The binder covers a surface of helices, loops and a short stretch of strand on the antibiotic biosynthesis monooxygenase of Cryobacterium. It is a 63-residue minibinder, two helices joined by a loop. All structures and binding outcomes here are computer predictions rather than measurements.

Target sequence: MLEYTTFFWSVKVCQIDYAQPISRDLNLFGALVPITAFLDIHVKPESLAEAPDVIHDTLLATRAFDGCLGVDVLVDTEDPTHFVLVEKWISLDHDTAYRTYRAGPGKSSLGTILSGTPVLTKFEIATDI

Starting binder: NERERERRELERMRRQIIVYMELTMQYMGEVQNPKTLRELMEYYKKLMEMLEEVERRLERLAQ

Backbone model:
Amino acid sequence: MLEYTTFFWSVKVCQIDYAQPISRDLNLFGALVPITAFLDIHVKPESLAEAPDVIHDTLLATRAFDGCLGVDVLVDTEDPTHFVLVEKWISLDHDTAYRTYRAGPGKSSLGTILSGTPVLTKFEIATDI
Amino acid sequence: NERERERRELERMRRQIIVYMELTMQYMGEVQNPKTLRELMEYYKKLMEMLEEVERRLERLAQ
Repeated sequence: MLEYTTFFWSVKVCQIDYAQPISRDLNLFGALVPITAFLDIHVKPESLAEAPDVIHDTLLATRAFDGCLGVDVLVDTEDPTHFVLVEKWISLDHDTAYRTYRAGPGKSSLGTILSGTPVLTKFEIATDI
Repeated sequence: NERERERRELERMRRQIIVYMELTMQYMGEVQNPKTLRELMEYYKKLMEMLEEVERRLERLAQ
């Protein structure tokens, strides 16, 4: 590790940076910043009438799942078949556990109303912007 | 100037901690899982302790 080597060479310098330990703690803590996941889906036109109920029922388990901080359901203003589920998770590990649950024992009926494969993307919040 | 750099870094950290505290408060109002709520409460307490330490260091630099 290049940065560790540089620090070692600097230890005998009279420069003690009291902010560095706190900065490292914040960086490690920032790595635990909640994950925002976007699940981009398209509902079959013939299933639009039932979509609100199917999505709601699916999200009952999601919102109750360990580490879920909340879910917003967005509808595209120009395409009523296009929904984005904005899921907030306390950590990437919790998001992963939820995905594993849905791939196995927690499989829902959501897939039965979709016209294609969902697209999942994940983000951290930029706290210094 | 080392003192000024340290002050700027501490002020940046204070702003970041405050953002995390605001987000955590928002999430505590929405979360349904009791275990997750307890984790958020512990996280908030840690943020408060970090904020106090940053503020103590800023006060020392102002002297």

Each mutant is made from, and compared with, the best design so far, called the template. Replacements are always in the binder, and the residues they touch are the target's.

## Positions 24 and 43

Thr24, in the first helix, has no lasting target contact, while Tyr43, in the second, rests on Phe29. If we make Thr24→Ala and Tyr43→Met, do we lose affinity?

No, we are predicted to gain it, and this mutant becomes the template. Ala24 makes no steady contact and Met43 only grazes Leu32, but binder Val31 now reaches Leu69 and binder Glu30 forms a salt bridge with target Lys88. Less bulk may let the binder settle better, though neither replacement can be credited alone.

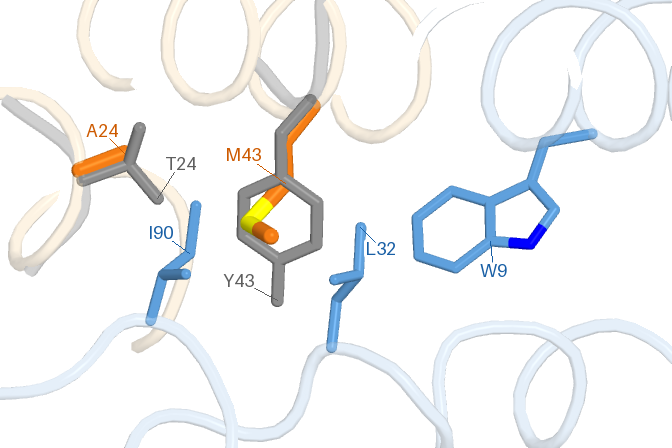
Tyr43→Met and Thr24→Ala with target Trp9, Leu32 and Ile90, showing old side chains in gray, new ones in orange and target residues in blue. Each close-up shows one of several predicted models, with close polar atoms joined by dashes; the text follows the consensus of the predictions, so the two can differ.

## Position 31

Val31, in the loop, lies against Leu69. Would the Val31→Thr mutant be a stronger or a weaker candidate for binding?

Much weaker, the model suggests, and it finds no reliable pose. Threonine swaps a methyl for a hydroxyl, which may lack a hydrogen-bond partner in this template.

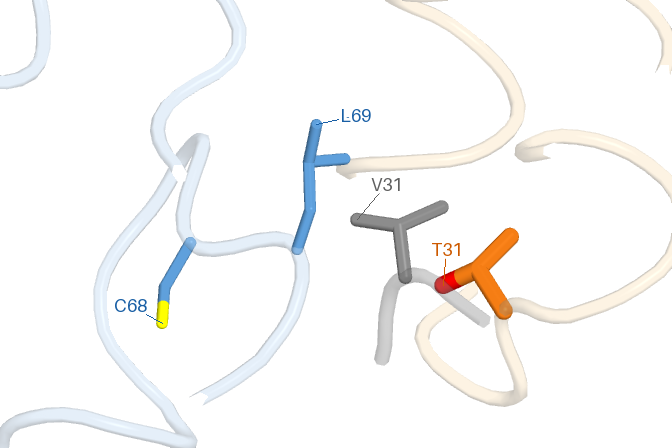
Val31→Thr with target Cys68 and Leu69.

## Positions 43 and 57

Met43 brushes Leu32, and Arg57, late in the second helix, touches Ile22 and hydrogen-bonds to the Gln20 backbone. Can you tell whether Met43→Ile with Arg57→Gln improves affinity?

No, predicted affinity drops. Ile43 meets Leu32 and Ile90, but Gln57 loses touch with the target, the binder shifts and its Glu30 salt bridge breaks. The losses seem to outweigh the new packing.

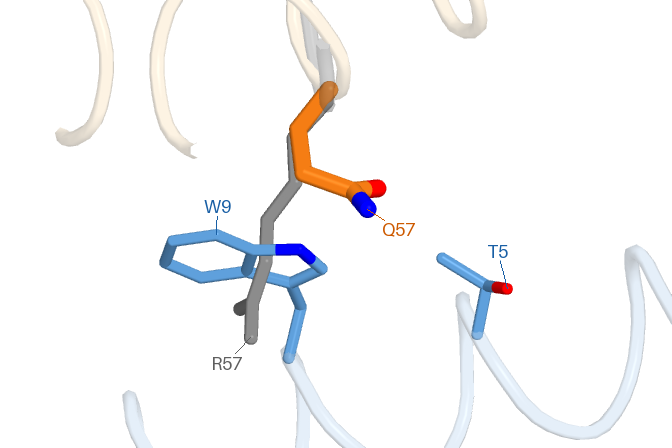
Arg57→Gln with target Thr5 and Trp9.

## Positions 15, 31 and 57

Arg15, in the first helix, skims Thr127, Val31 touches Leu69, and Arg57 contacts Gln20 and Ile22. Do Arg15→Tyr, Val31→Tyr and Arg57→Asn leave affinity intact?

No, computed affinity drops sharply, and the binder's placement becomes uncertain. A ring at 31 may crowd the loop, or asparagine may be too short at 57.

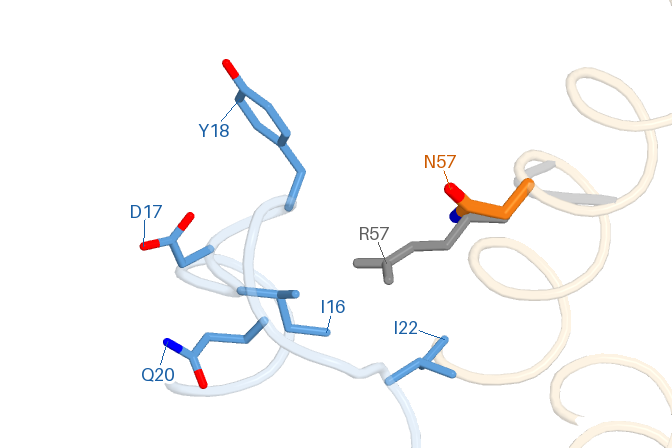
Arg57→Asn with target Tyr18, Gln20 and Ile22.

## Positions 24, 32 and 46

Ala24 has no steady partner, loop residue Gln32 touches Arg63, and Lys46, in the second helix, lies on Trp9 and Phe29. If we make Ala24→Thr, Gln32→Glu and Lys46→Leu, do we lose affinity?

Yes, predicted affinity falls. No dependable pose emerges, so contacts cannot show which replacement is responsible.

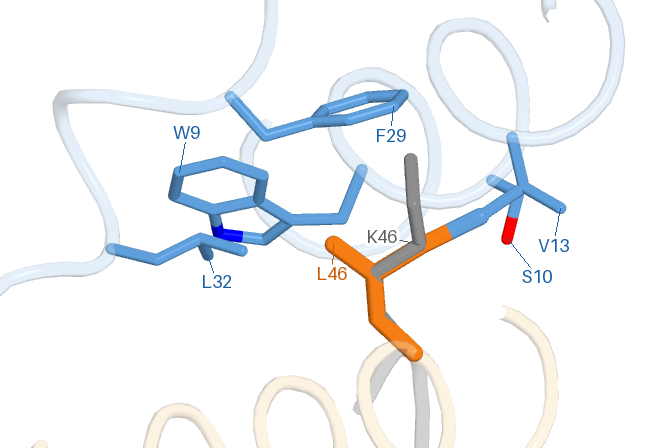
Lys46→Leu with target Trp9, Val13 and Phe29.

## Positions 16, 27 and 31

In the first helix, Gln16 touches Leu26 and hydrogen-bonds to Thr127, while Tyr27 rests on Leu69 and Lys88. Val31 also touches Leu69. Would Gln16→Glu, Tyr27→Leu and Val31→Thr make a stronger or a weaker candidate?

Far stronger, by prediction, and this mutant becomes the template. Glu16 keeps only Leu26, Leu27 nestles against Pro34, Leu69 and Ile90, and Thr31 hydrogen-bonds to the Leu69 backbone. The binder shifts away from Thr127, and its Leu23 meets target Leu32 and Pro34. Threonine alone fared badly earlier, so perhaps the smaller residue at 27 lets the loop sit where the hydroxyl finds a partner.

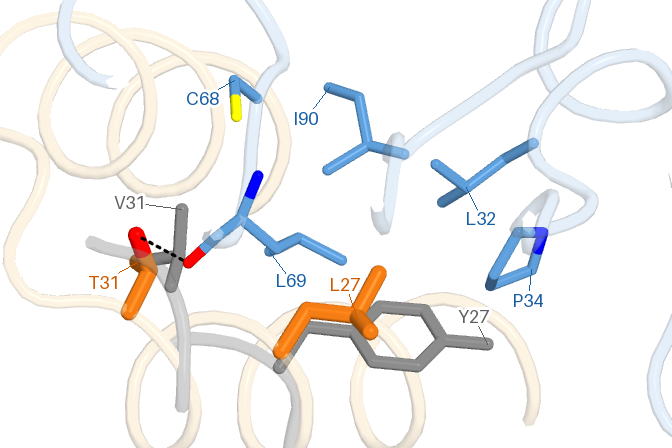
Tyr27→Leu and Val31→Thr with target Pro34, Leu69 and Ile90.

## Position 31 again

Thr31 touches Leu69 and bonds to its backbone. Can you tell whether Thr31→Val improves affinity?

No, modelled affinity drops steeply. Valine still touches Leu69 but has no hydroxyl to bond with. Binder Asn33 also loses its bonds to the Arg63 and Cys68 backbones, and new polar contacts nearby do not compensate. In this template, the hydroxyl appears to hold the loop in register.

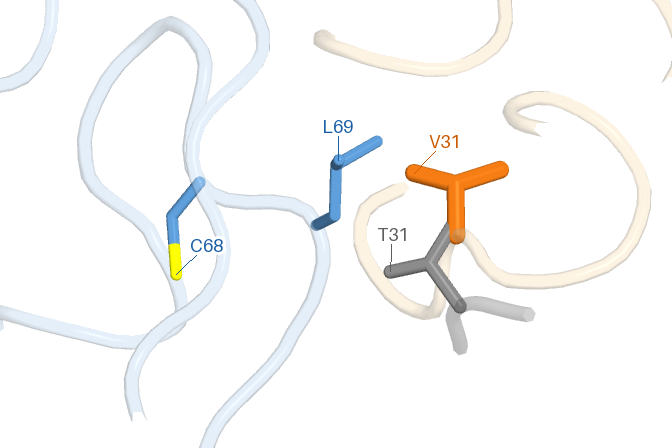
Thr31→Val with target Cys68 and Leu69.

## Position 5

Arg5, early in the first helix, has no regular contact with the target. Does Arg5→Glu leave affinity intact?

Yes, predicted affinity is essentially intact, and the template stays. Glu5 also has no partner, so the reversed charge is probably too remote to matter.

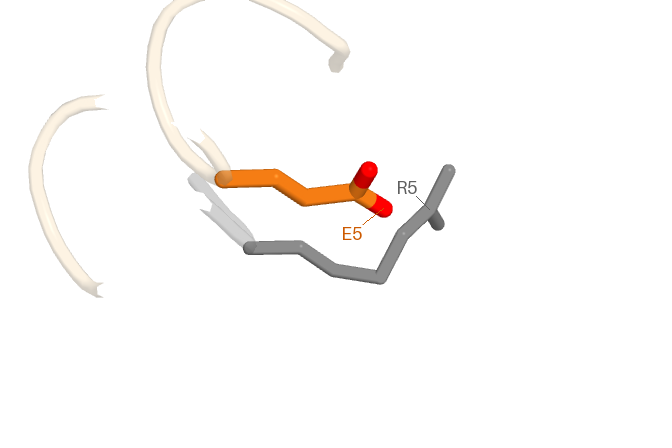
Arg5→Glu, with no target residue near enough to draw.

## Position 47

Leu47, in the second helix, sits against Phe29. If we make Leu47→Tyr, do we lose affinity?

Yes, computed affinity falls a long way. Tyr47 touches Leu32 and hydrogen-bonds to the backbones of Gly30 and Leu32, but the binder moves, and its positions 20, 43 and 47 all leave Phe29. The new bonds seem a poor trade for that hydrophobic cluster.

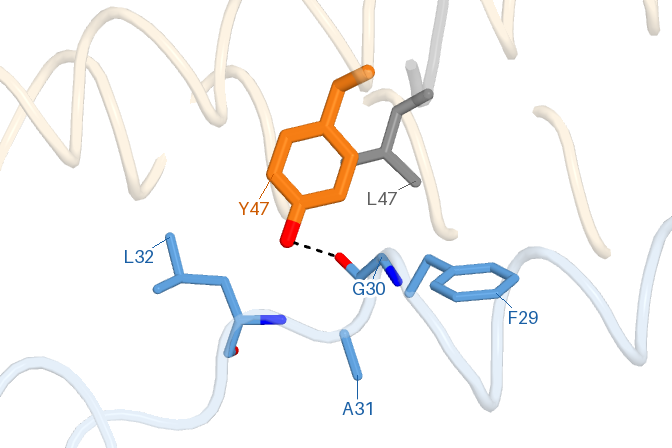
Leu47→Tyr with target Phe29, Gly30 and Leu32.

## Positions 33 and 57

Asn33, in the loop, touches Ala64 and bonds to the backbones of Arg63, Phe65 and Cys68. Arg57 rests on Ile22. Would Asn33→Lys with Arg57→Lys make a stronger or a weaker candidate?

Much weaker, the prediction says, with no convincing pose. Position 33 is the likelier cause, since lysine cannot copy a compact amide that both donates and accepts hydrogen bonds.

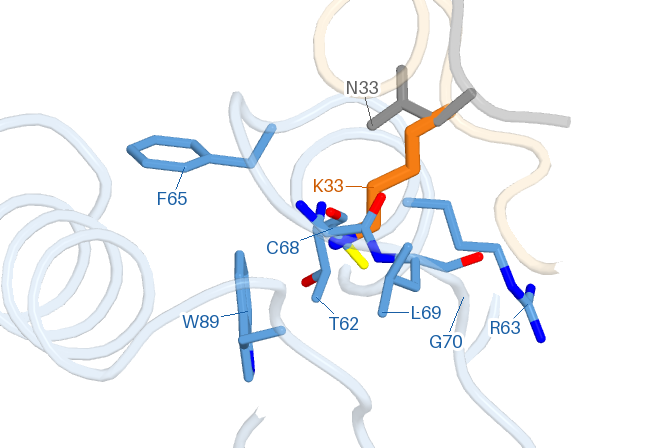
Asn33→Lys with target Arg63, Phe65 and Cys68.

## Position 39

Glu39, in the second helix, hydrogen-bonds to His94. Can you tell whether Glu39→Ile improves affinity?

Yes, predicted affinity improves, and this mutant becomes the template. Ile39 gives up the bond and leans on Asp66. Removing a negative charge beside that acidic residue probably helps, as may the added packing.

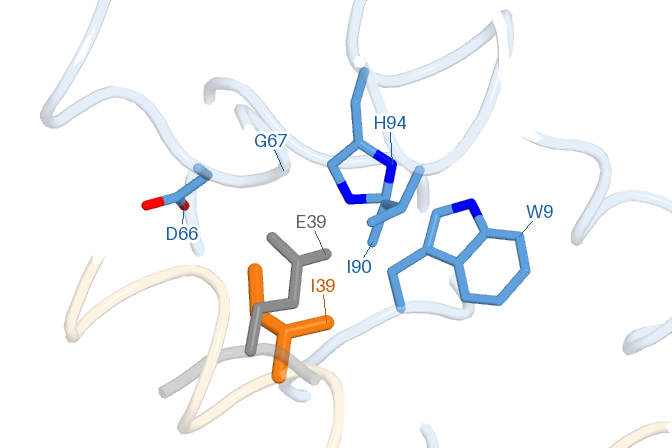
Glu39→Ile with target Asp66, Ile90 and His94.

## Position 20

Tyr20, in the first helix, lies on Leu26 and Phe29. Does Tyr20→Phe leave affinity intact?

Yes, modelled affinity is about the same, and the template keeps tyrosine. Phe20 has the same partners, suggesting that the hydroxyl adds little.

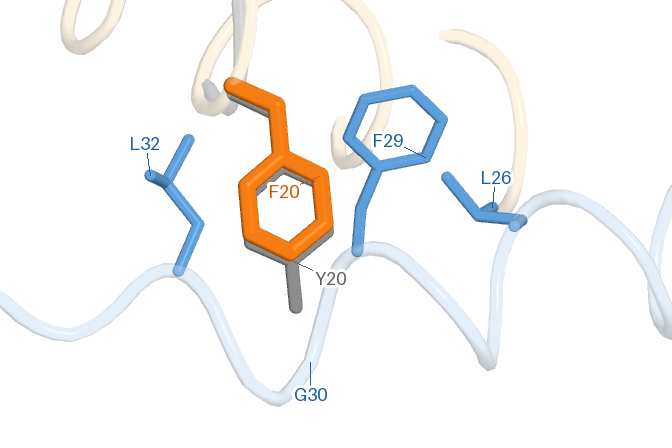
Tyr20→Phe with target Leu26 and Phe29.

## Position 32

Gln32 only just reaches Leu69. If we make Gln32→Leu, do we lose affinity?

No, predicted affinity is roughly kept, and the template stays. Leu32 has no steady partner, and binder Lys46 slips off Phe29 at little apparent cost. The side chain at 32 seems peripheral.

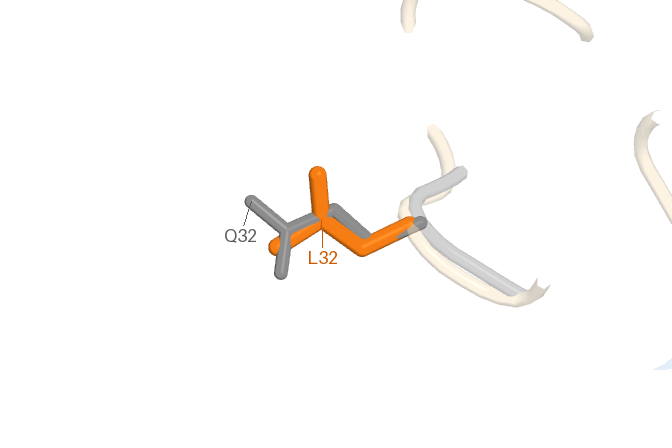
Gln32→Leu, with no target residue within drawing range.

## Positions 27 and 32

Leu27 contacts Pro34, Leu69 and Ile90, while Gln32 grazes Leu69. Would Leu27→Glu with Gln32→Arg make a stronger or a weaker candidate?

Far weaker, according to the model, which cannot place it reliably. Burying a carboxylate among hydrophobic residues is the probable cost, though Arg32 may contribute.

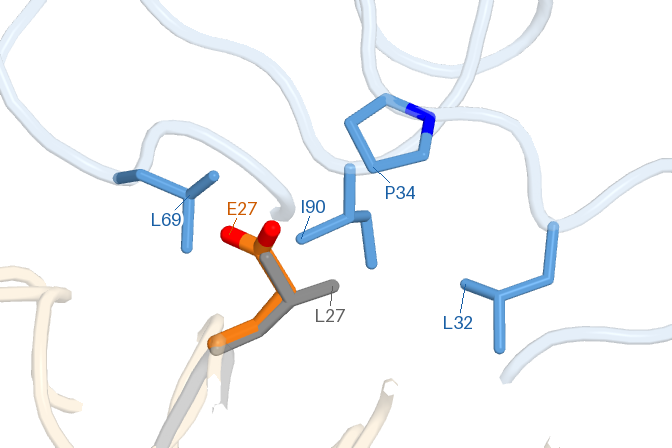
Leu27→Glu with target Pro34, Leu69 and Ile90.

## Positions 54 and 57

Val54 and Arg57, a helical turn apart, both touch Ile22. Can you tell whether Val54→Phe with Arg57→Ser improves affinity?

No, computed affinity drops heavily. Phe54 keeps Ile22, but Ser57 loses it. The binder shifts, pulling its Met13 off Ser23 and Leu26 and its Ile17 off Leu26. The bulky ring may pry this end away.

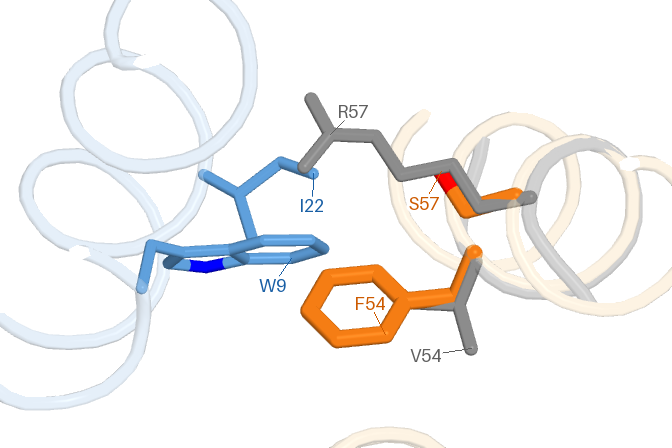
Val54→Phe and Arg57→Ser with target Trp9 and Ile22.

## Positions 27 and 53

Leu27 sits among Pro34, Leu69 and Ile90, and Glu53, in the second helix, touches Ile22. Do Leu27→Lys and Glu53→Leu leave affinity intact?

No, predicted affinity plunges, and no trustworthy pose remains. Both charges at 27 have now accompanied large losses, which suggests a nonpolar site, although neither was tried alone.

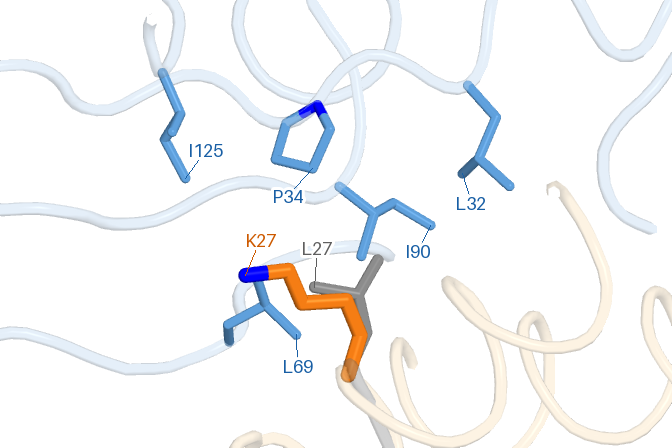
Leu27→Lys with target Pro34, Leu69 and Ile90.

## Positions 16, 42 and 57

Glu16 touches Leu26, Glu42 in the second helix skims Ser10 and Val13, and Arg57 touches Ile22. If we make Glu16→Arg, Glu42→Lys and Arg57→Glu, do we lose affinity?

Yes, modelled affinity falls greatly. Arg16 moves to Thr127, Lys42 loses contact and Glu57 stays on Ile22. The binder slides, its Arg15 pairing with target Asp128 while its Met13 leaves Ile22 and Ser23 and its Ile17 leaves Leu26. The charge reversals together seem to disturb the hydrophobic fit.

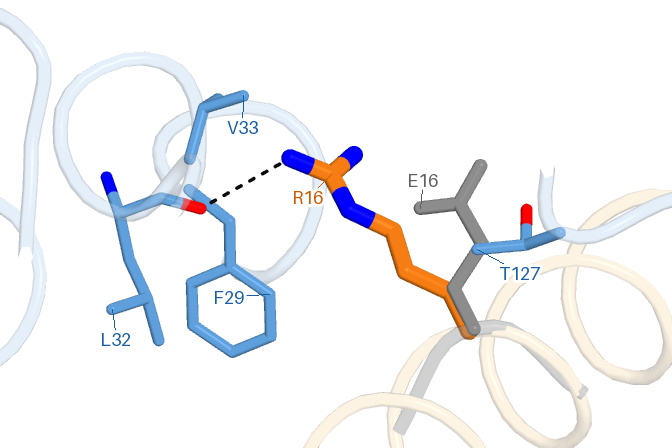
Glu16→Arg with target Phe29, Leu32 and Thr127.

## What the target wants

The best design is the template produced by Glu39→Ile, which also carries Gln16→Glu, Thr24→Ala, Tyr27→Leu, Val31→Thr and Tyr43→Met. It is predicted to bind far better than the starting binder, with a confidently modelled interface.

Final binder: NERERERRELERMRREIIVYMELAMQLMGETQNPKTLRILMEMYKKLMEMLEEVERRLERLAQ

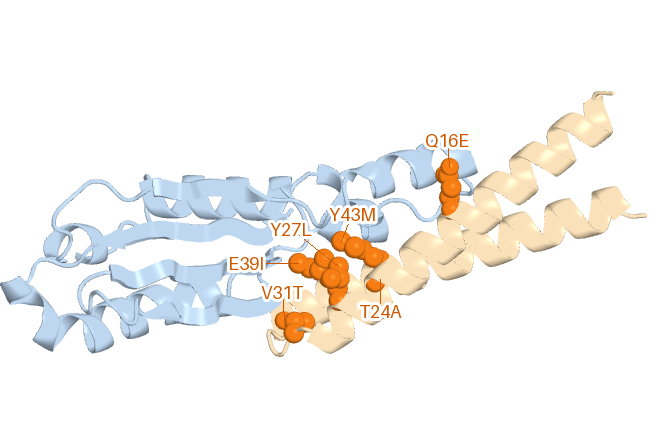
The final complex, with the target in pale blue, the binder in pale orange and side chains that differ from the start as orange spheres.

The predictions favor a broad hydrophobic face. Binder Met13, Ile17, Met50 and Val54 cover the target helix around Ile22 and Leu26. Binder Met43, Leu47 and an aromatic ring at 20 gather on Phe29, while binder Leu23, Leu27 and Leu40 cover the patch formed by target Leu32, Pro34, Leu69 and Ile90.

In the binder's loop and just beyond it, they favor small polar side chains that bond to the target backbone from Arg63 to Leu69: Thr31, Asn33 and Thr36. Thr31 helps only in the later template, which has Glu16 and Leu27. At 39, beside target Asp66, nonpolar isoleucine is preferred to glutamate.

Binder positions 5 and 32 each tolerate the single replacement tried. The predictions argue against tyrosine at 47 and, less certainly because other replacements came along, against charge at 27, lysine at 33 and a large ring at 54. Arg57 is best kept, since every mutant lacking it is predicted to be weaker, though none changes it alone.